# Interface edits in an antibody Fv modelled against a Bacillota RNA-binding protein

Target sequence (an RNA-binding protein from Bacillota, or possibly one domain of it): MRLVLIGQKRATASSLLRYEIEGERIPQVGDLSIVTDWEGVPRCVIETTEITIIPFSDITYDICKREGEDDTLESWVEGHAHFFKEDGKQLGYEFSDDMLVVFEDFEVVYQV

Starting Fv, heavy-chain (HC) and light-chain (LC) variable domains: VH: QVQLQQSGTELKKPGASVKISCKATGYDFTKHYLEWIKQRPGHGLEWIGEIRPKKGTTNYNENFKGKATFTANTSSNTVYMQLSSLTSEDSAVYYCARFSYREMMFYWGQGTLVTVSA VL: DIVMTQSQKFMSTSVGDRVSVTCKASQNVNILLAWYQEKPGQSPKTLIYSATKRASGVPDRFTGSASGTDFTLTITNVQSEDLAEYFCQQLLEYPFTFGGGTKLEIK

Folding the sequences together gives this model.
């Protein structure tokens, strides 16, 4: 949230299987989304600018740095492997190095 | 086993409307978008749009907005497509199909022939 | 709209041959590309999903590959039952457009 508002976080990563299990479509370029704080208060609107579908093992630092949360690829990989393993336990999928990641680039287009 | 059973052949006059059904069995109807596809001889396949049955979310190809309308009945596991203001260009076979990211198995109904003639 | 182009409308081959059906996207569709087989008198059937993955029950002689926006369905050891029309479809961005189709004849 804070990293989005200061422009450091300009992308997010999710599993493709999460969309399947929830019965949702992946984001579309041009989609507008309201970003809220923990209390549900709207803070900004983002617009999806690019979607990349890529195996977890194929993610490079040039890609993951746009998420703005990690200084190295190793840090990103460790944190996200943990995240996807926990997400998989909750939703009923298994993490693997070849699982597909939905990498969504976005811009802040309106700030409250 | 996933099965999509469509309603039968329709013969219609120009200006009428038609409503095609697609009954789904063998999976959780509420968890998958159902797709509608048009096939005219010589024109290949066109994606018409999709519906997520329980939520009622719809996405239409711009070329079919105003022509096609999707609805669903979750108690009967059935999706409907209504085509309005029929013309001869609406004469085609119409398919319903289920989408899935996990296996990407695009299960297809048997098709419904709609013929529009004076 | 993303345009999917299958430049060869007709292809002819013989049993036992190797044939490649091509599909080009007008822009990046990532790996969200499917290949379908439509045999005479039958509904379309998914052969390949995610550009390279075989659908359940599809013989190993069907292979999908991708290079940038160029996608290829390769059929090795062609069989008489492979007489069909083959379509690609992108599934990244609405509307989910199909290629124009390639009819494969078996001599």

The site spanned a target helix bearing L16, L17, Y19 and E20, the following loop from G23 to Q28, and strand residues including I51 to I53 and L100. In the starting model, the HC faced the helix and the beginning of the loop, while the LC faced Q28 and the strands. Target R25 met both chains, forming salt bridges with HC E35 and HC E50 and lying against HC Y33, HC F99 and LC F96.

All structures and outcomes described here were predicted by computation, and none was measured. Binder residues carry an HC or LC prefix, and numbering is sequential along each chain rather than by an antibody scheme. Each trial made one edit to the current lead, initially the starting Fv, and was judged against it.

## CDR-L3 and CDR-H2 along the target loop

In trial 1, predicted affinity for the target after LC F96Q was greatly reduced. The original phenylalanine, in CDR-L3, had rested against target R25. With glutamine, the complex could not be modelled reliably, so no new contacts could be assigned. An aromatic face is a good partner for arginine, and the polar, flexible replacement presumably withdrew that support. The edit was dropped.

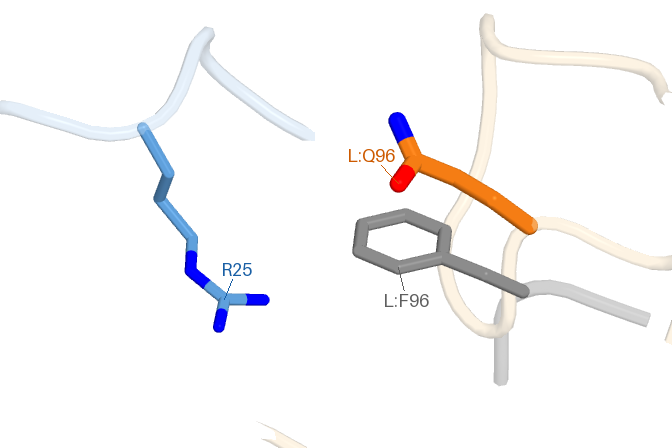
LC F96Q beside target R25, with the old side chain in gray, the new one in orange and target residues in blue. Only one of the repeated predictions is pictured each time, with dashes for its possible hydrogen bonds; the text follows the consensus of the predictions, so the two can differ.

In trial 2, HC R52H was computed to stabilize binding. The CDR-H2 arginine had formed a salt bridge with target E24, hydrogen-bonded to the backbone of E22 and G23, and lain against G23. Histidine kept only the packing against G23, and HC R102 also lost contacts with target E20. These losses did not explain the gain, although a compact ring may fit the exposed backbone at a glycine better than a long charged chain. This variant became the current lead.

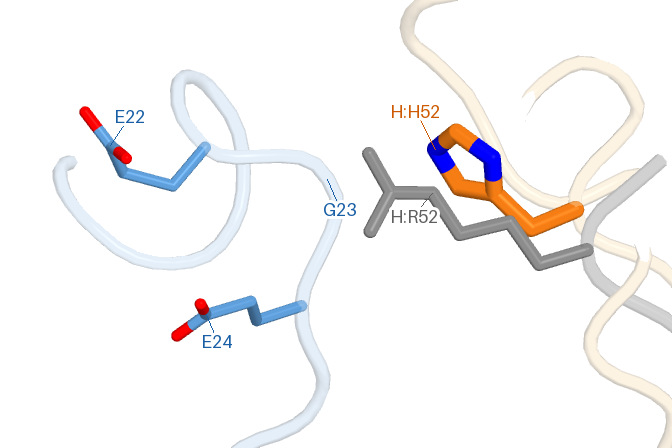
HC R52H with target E22, G23 and E24.

In trial 3, LC E93Q was predicted to be beneficial for binding. The CDR-L3 glutamate had only grazed target Q28, whereas glutamine settled against Q28 and hydrogen-bonded to the backbone of V29. The amide is about the same size as the carboxylate but can donate a hydrogen bond, and it brings no negative charge to an already acidic target. Either property could have helped. The edit joined HC R52H in the current lead.

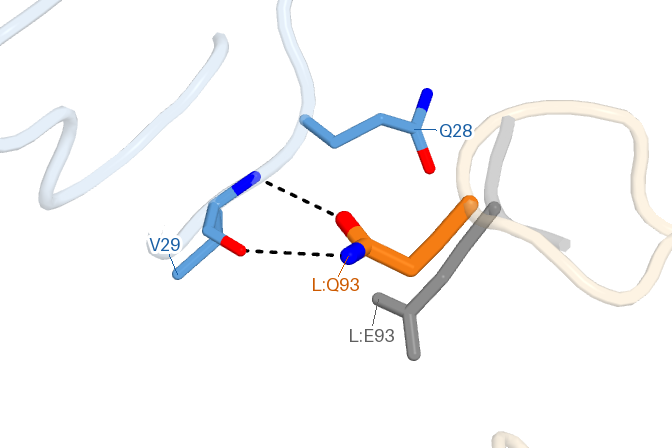
LC E93Q with target Q28 and V29.

In trial 4, the modelled complex carrying LC F96V appeared less stable than the current lead. Unlike phenylalanine, valine made no lasting contact with the target. Target R25 also lost its salt bridge with HC E35 and its packing with HC F99, and engaged HC N59 instead. A hydrogen bond to target E20 passed from HC S100 to HC H32. Together with the glutamine result, this suggested that the position needed the size or aromatic face of phenylalanine, which was retained.

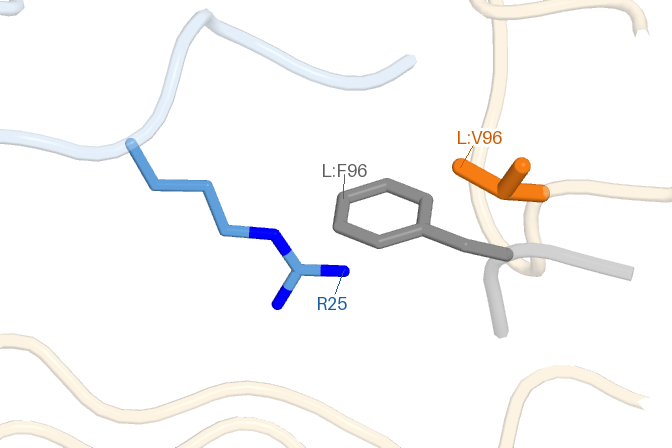
LC F96V with target R25.

## CDR-H3 and CDR-H1 at the target helix

In trial 5, the model indicated essentially unaltered binding for HC Y101I. The CDR-H3 tyrosine had lain across target L16, Y19, E20 and I26, with hydrogen bonds to R25 and the I26 backbone, and from its own backbone to E20. Isoleucine kept that backbone bond and the packing against L16, E20 and I26, but gave up the rest. The R25 salt bridges with HC E35 and HC E50 also disappeared, while HC M104 gained contact with target L16 and I26. Hydrophobic coverage of this patch may have mattered more than the ring itself. Tyrosine stayed in the current lead.

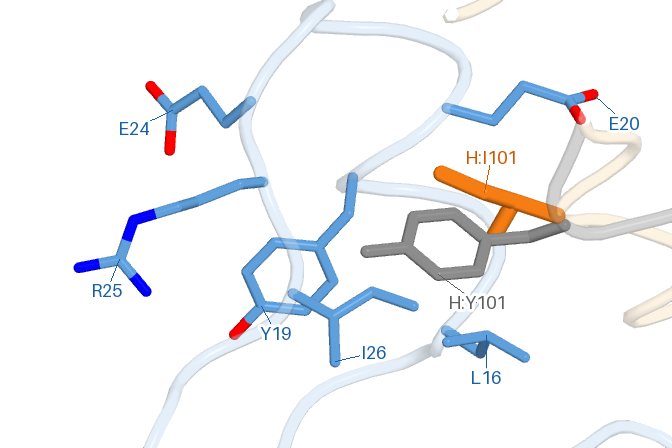
HC Y101I with target L16, Y19, E20, E24, R25 and I26.

In trial 6, the Fv with HC K31R installed was expected to be a roughly equivalent binder. The CDR-H1 lysine had brushed target E20, and arginine merely brushed E20 and I21. Elsewhere, LC Q93 gained contact with target V29 and LC N30 lost a hydrogen bond to the I51 backbone. Exchanging basic residues at the rim of the interface apparently mattered little, and the edit was not kept.

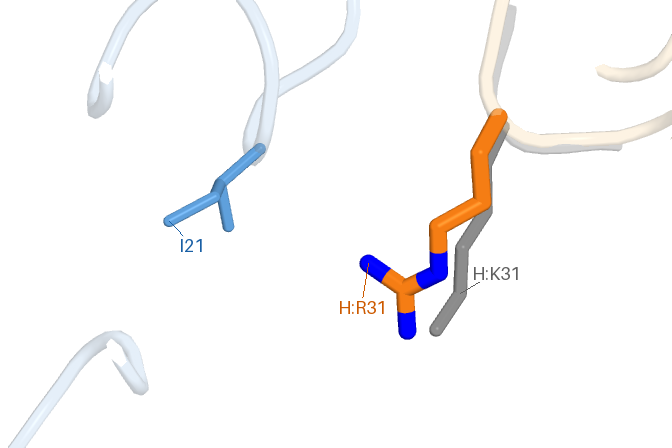
HC K31R with target I21.

In trial 7, predicted affinity after HC R102K was about unchanged. This CDR-H3 arginine had leaned on target L17 and formed a salt bridge with E20. Lysine preserved the L17 contact, plausibly through its similar aliphatic stem, but lost the salt bridge. A new hydrogen bond from HC H32 to target E20 may have compensated. Arginine was retained.

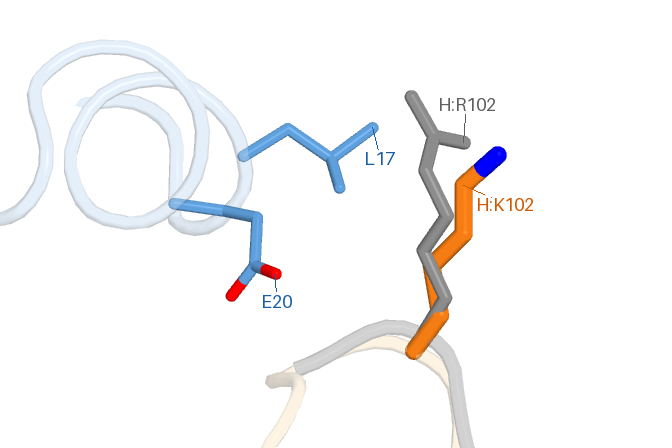
HC R102K with target L17 and E20.

In trial 8, HC F99I was computed to be stabilizing for binding. The CDR-H3 phenylalanine had sat against target R25, whereas isoleucine made only glancing contact with E20, and the Fv shifted on the target. R25 lost its packing with HC Y33 and its salt bridges with HC E35 and HC E50. HC Y33 now lay against target G23 and hydrogen-bonded to the E24 backbone, and HC H32 hydrogen-bonded to target E20. The benefit was therefore probably indirect, with the smaller side chain allowing a better seating on the helix and loop. The current lead now carried HC F99I alongside HC R52H and LC E93Q.

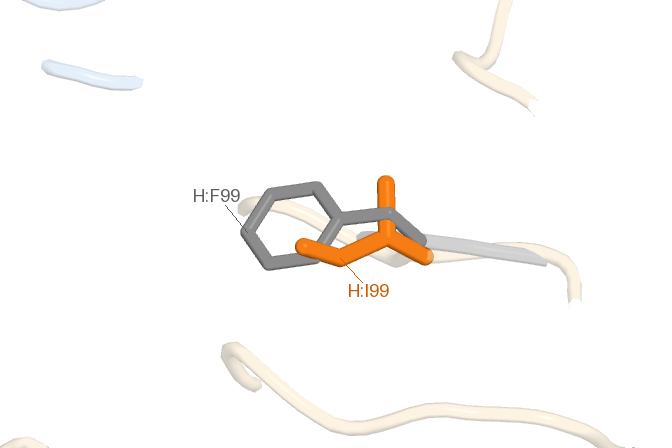
HC F99I, with the old binder superposed on the new pose and no target residue near enough to be drawn.

In trial 9, HC Y101R was predicted to be harmful to binding. Arginine still reached target L16, E20 and I26, but lost the tyrosine's contact with Y19 and its backbone hydrogen bond to E20. Isoleucine had also given up Y19 without penalty, although in the earlier pose. The likelier causes were thus the missing backbone bond and a charge placed against a largely hydrophobic patch. The edit was dropped.

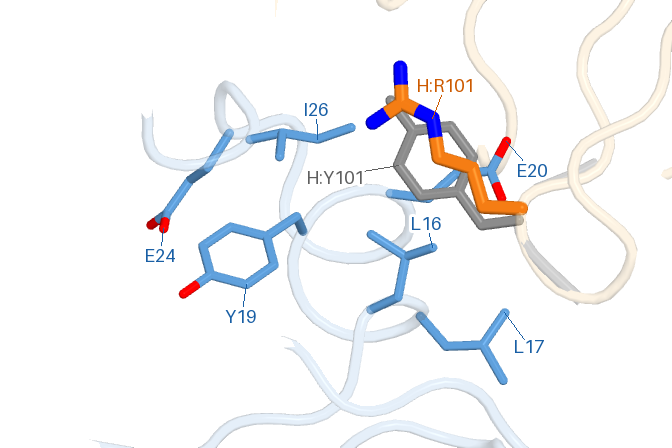
HC Y101R with target L16, L17, Y19, E20, E24 and I26.

In trial 10, the modelled complex with HC M104N appeared less stable than the current lead. The CDR-H3 methionine had nestled against target L16 and L100, while asparagine made no persistent contact. HC R102 also lost a hydrogen bond to target S96. A short polar side chain was probably unable to reach or complement the leucines as the long, nonpolar methionine had. Methionine was kept.

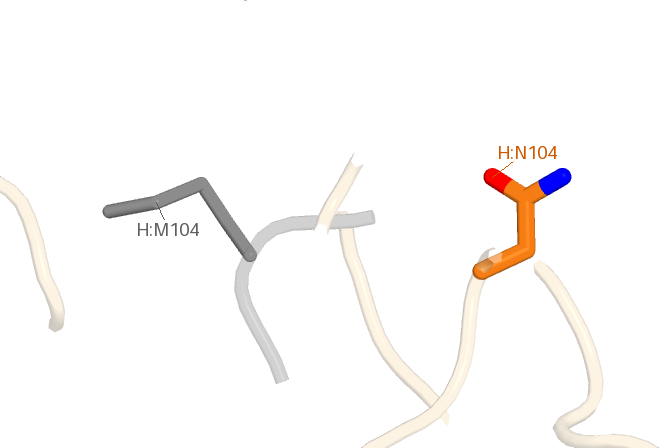
HC M104N, with the old binder overlaid on the new pose and no target residue close enough to be shown.

## Light-chain loops and CDR-H2 at the target loop and strands

In trial 11, the model indicated severely impaired binding for LC Y94V. The CDR-L3 tyrosine had extended along target R25, I26 and Q28, hydrogen-bonding to the I26 backbone and, through its own backbone, to Q28. Valine held only the Q28 contacts. HC H32 lost its hydrogen bond to target E20, and HC Y33 lost its hold on G23. New salt bridges, from HC E50 to target R25 and from HC R98 to target E20, did not rescue the design. The tyrosine seemed to brace the wider interface, and it was retained.

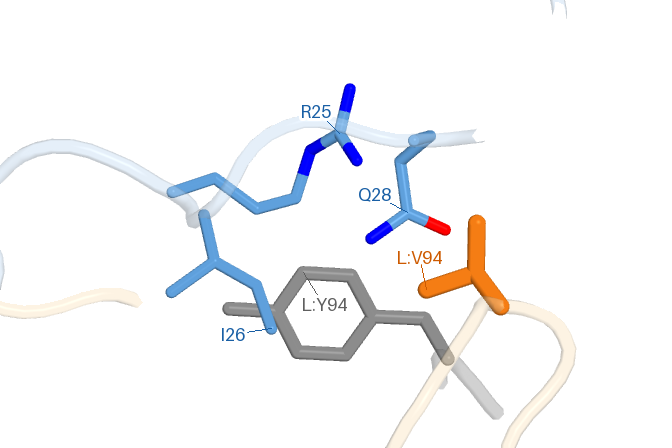
LC Y94V with target R25, I26 and Q28.

In trial 12, the Fv bearing HC H52K was expected to be a far inferior binder. In the current lead, the CDR-H2 histidine lay against target G23 and hydrogen-bonded to the E20 backbone. Lysine instead bonded to the G23 backbone and formed a salt bridge with E24. Meanwhile, HC Y33 lost its bond to the target E24 backbone, and HC K55 and HC T57 lost contacts with G23. Both arginine and lysine had now paired with E24 and fared worse than histidine, suggesting that a close fit to the loop outweighed charge pairing. Histidine stayed.

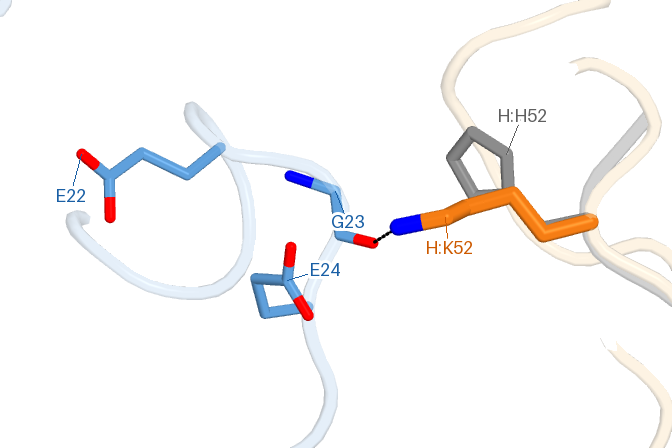
HC H52K with target E22, G23 and E24, the old binder superposed on the new pose.

In trial 13, predicted affinity after LC N30F remained about the same. The CDR-L1 asparagine had touched target T52 and I54 and hydrogen-bonded to the I53 backbone. Phenylalanine kept the packing but lacked the hydrogen bond, a loss that its larger nonpolar surface may have offset. The edit was not carried forward.

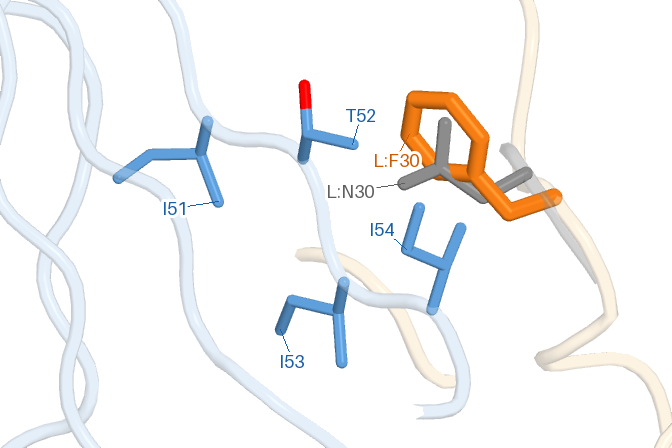
LC N30F with target I51, T52, I53 and I54.

In trial 14, LC I31L was computed to be neutral for binding. The CDR-L1 isoleucine had rested against target P55, whereas leucine, with its different branching, found no stable contact. The P55 contact therefore appeared to contribute little. The current lead was unchanged.

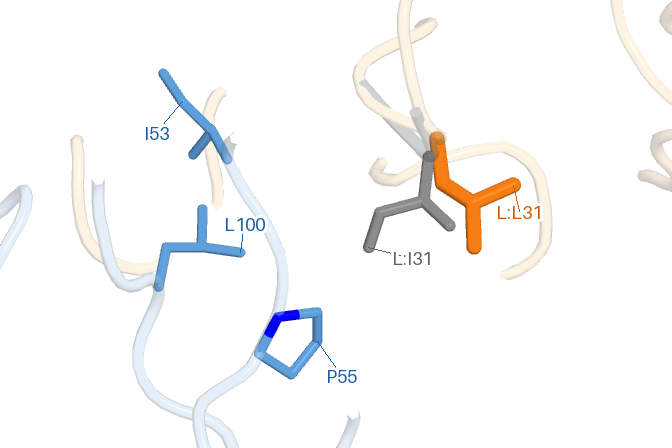
LC I31L with target I53, P55 and L100.

In trial 15, LC Y94W was predicted to be detrimental to binding. Tryptophan retained the tyrosine's packing against target R25 and Q28 and its backbone hydrogen bond to Q28. It lost both the packing and the hydrogen bond at I26. The penalty was smaller than with valine, suggesting that an aromatic ring did part of the job but that I26 called for tyrosine's shape and hydroxyl. The edit was dropped.

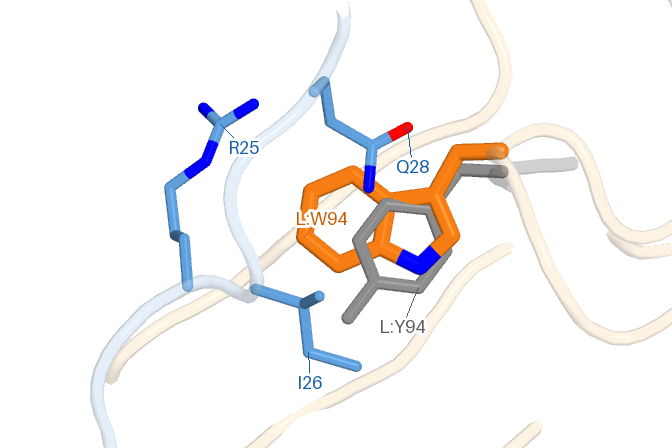
LC Y94W with target R25, I26 and Q28.

In trial 16, the modelled complex carrying LC Y94R appeared much less stable than the current lead. Arginine only skimmed target R25 and Q28, losing the tyrosine's close packing and hydrogen bonds. HC Y33, HC H52 and HC T57 also lost hydrogen bonds to the target backbone, and a new salt bridge between HC K55 and target E24 did not make up the loss. As with valine, removing the ring seemed to unsettle the HC contacts, and repulsion from target R25 may have contributed. Tyrosine was kept.

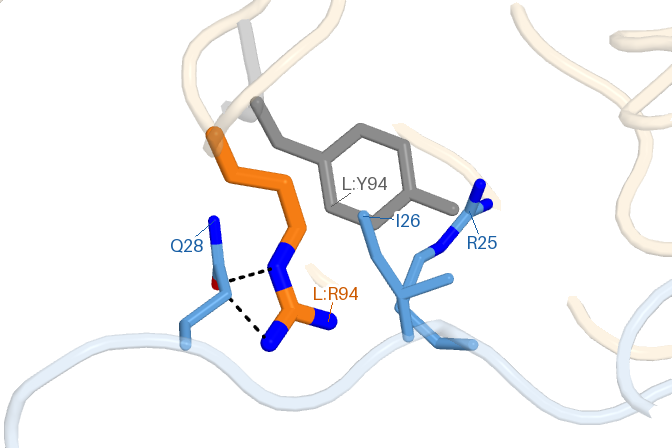
LC Y94R with target R25, I26 and Q28.

## The resulting interface

The best design overall was the lead established in trial 8, which combined HC R52H, HC F99I and LC E93Q. It was predicted to bind far better than the starting Fv, and its interface was modelled with confidence.

Final sequences: VH: QVQLQQSGTELKKPGASVKISCKATGYDFTKHYLEWIKQRPGHGLEWIGEIHPKKGTTNYNENFKGKATFTANTSSNTVYMQLSSLTSEDSAVYYCARISYREMMFYWGQGTLVTVSA VL: DIVMTQSQKFMSTSVGDRVSVTCKASQNVNILLAWYQEKPGQSPKTLIYSATKRASGVPDRFTGSASGTDFTLTITNVQSEDLAEYFCQQLLQYPFTFGGGTKLEIK

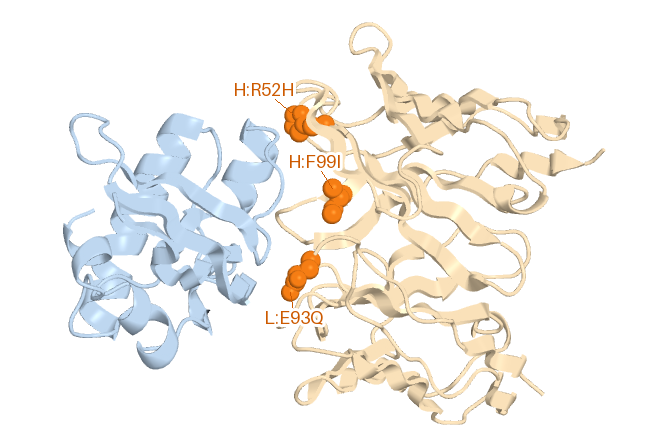
The whole final complex, with the target in pale blue, the binder in pale orange and side chains differing from the start as orange spheres.

The predictions favored a close fit along the target's helix and loop, with hydrogen bonds to its backbone. LC position 94 was best served by tyrosine, which spanned target R25, I26 and Q28. HC position 52 favored compact histidine against target G23, flanked by HC Y33, HC K55 and HC T57. Isoleucine was preferred to phenylalanine at HC 99, apparently for the pose it allowed. The hydrophobic patch around target L16, I26 and L100 favored tyrosine or isoleucine at HC 101 and methionine at HC 104. Before the pose shifted, the predictions also favored phenylalanine at LC 96 and neutral glutamine at LC 93, although neither was a main contact in the final model. HC 31, HC 102, LC 30 and LC 31 each tolerated the substitution tried, without gain.

The predictions argued against long basic side chains at HC 52, HC 101 and LC 94, a short polar one at HC 104, and loss of the aromatic ring at LC 94 or LC 96. Despite the charged residues across this site, added salt bridges were a poor guide to predicted binding when they came at the expense of packing and backbone hydrogen bonds.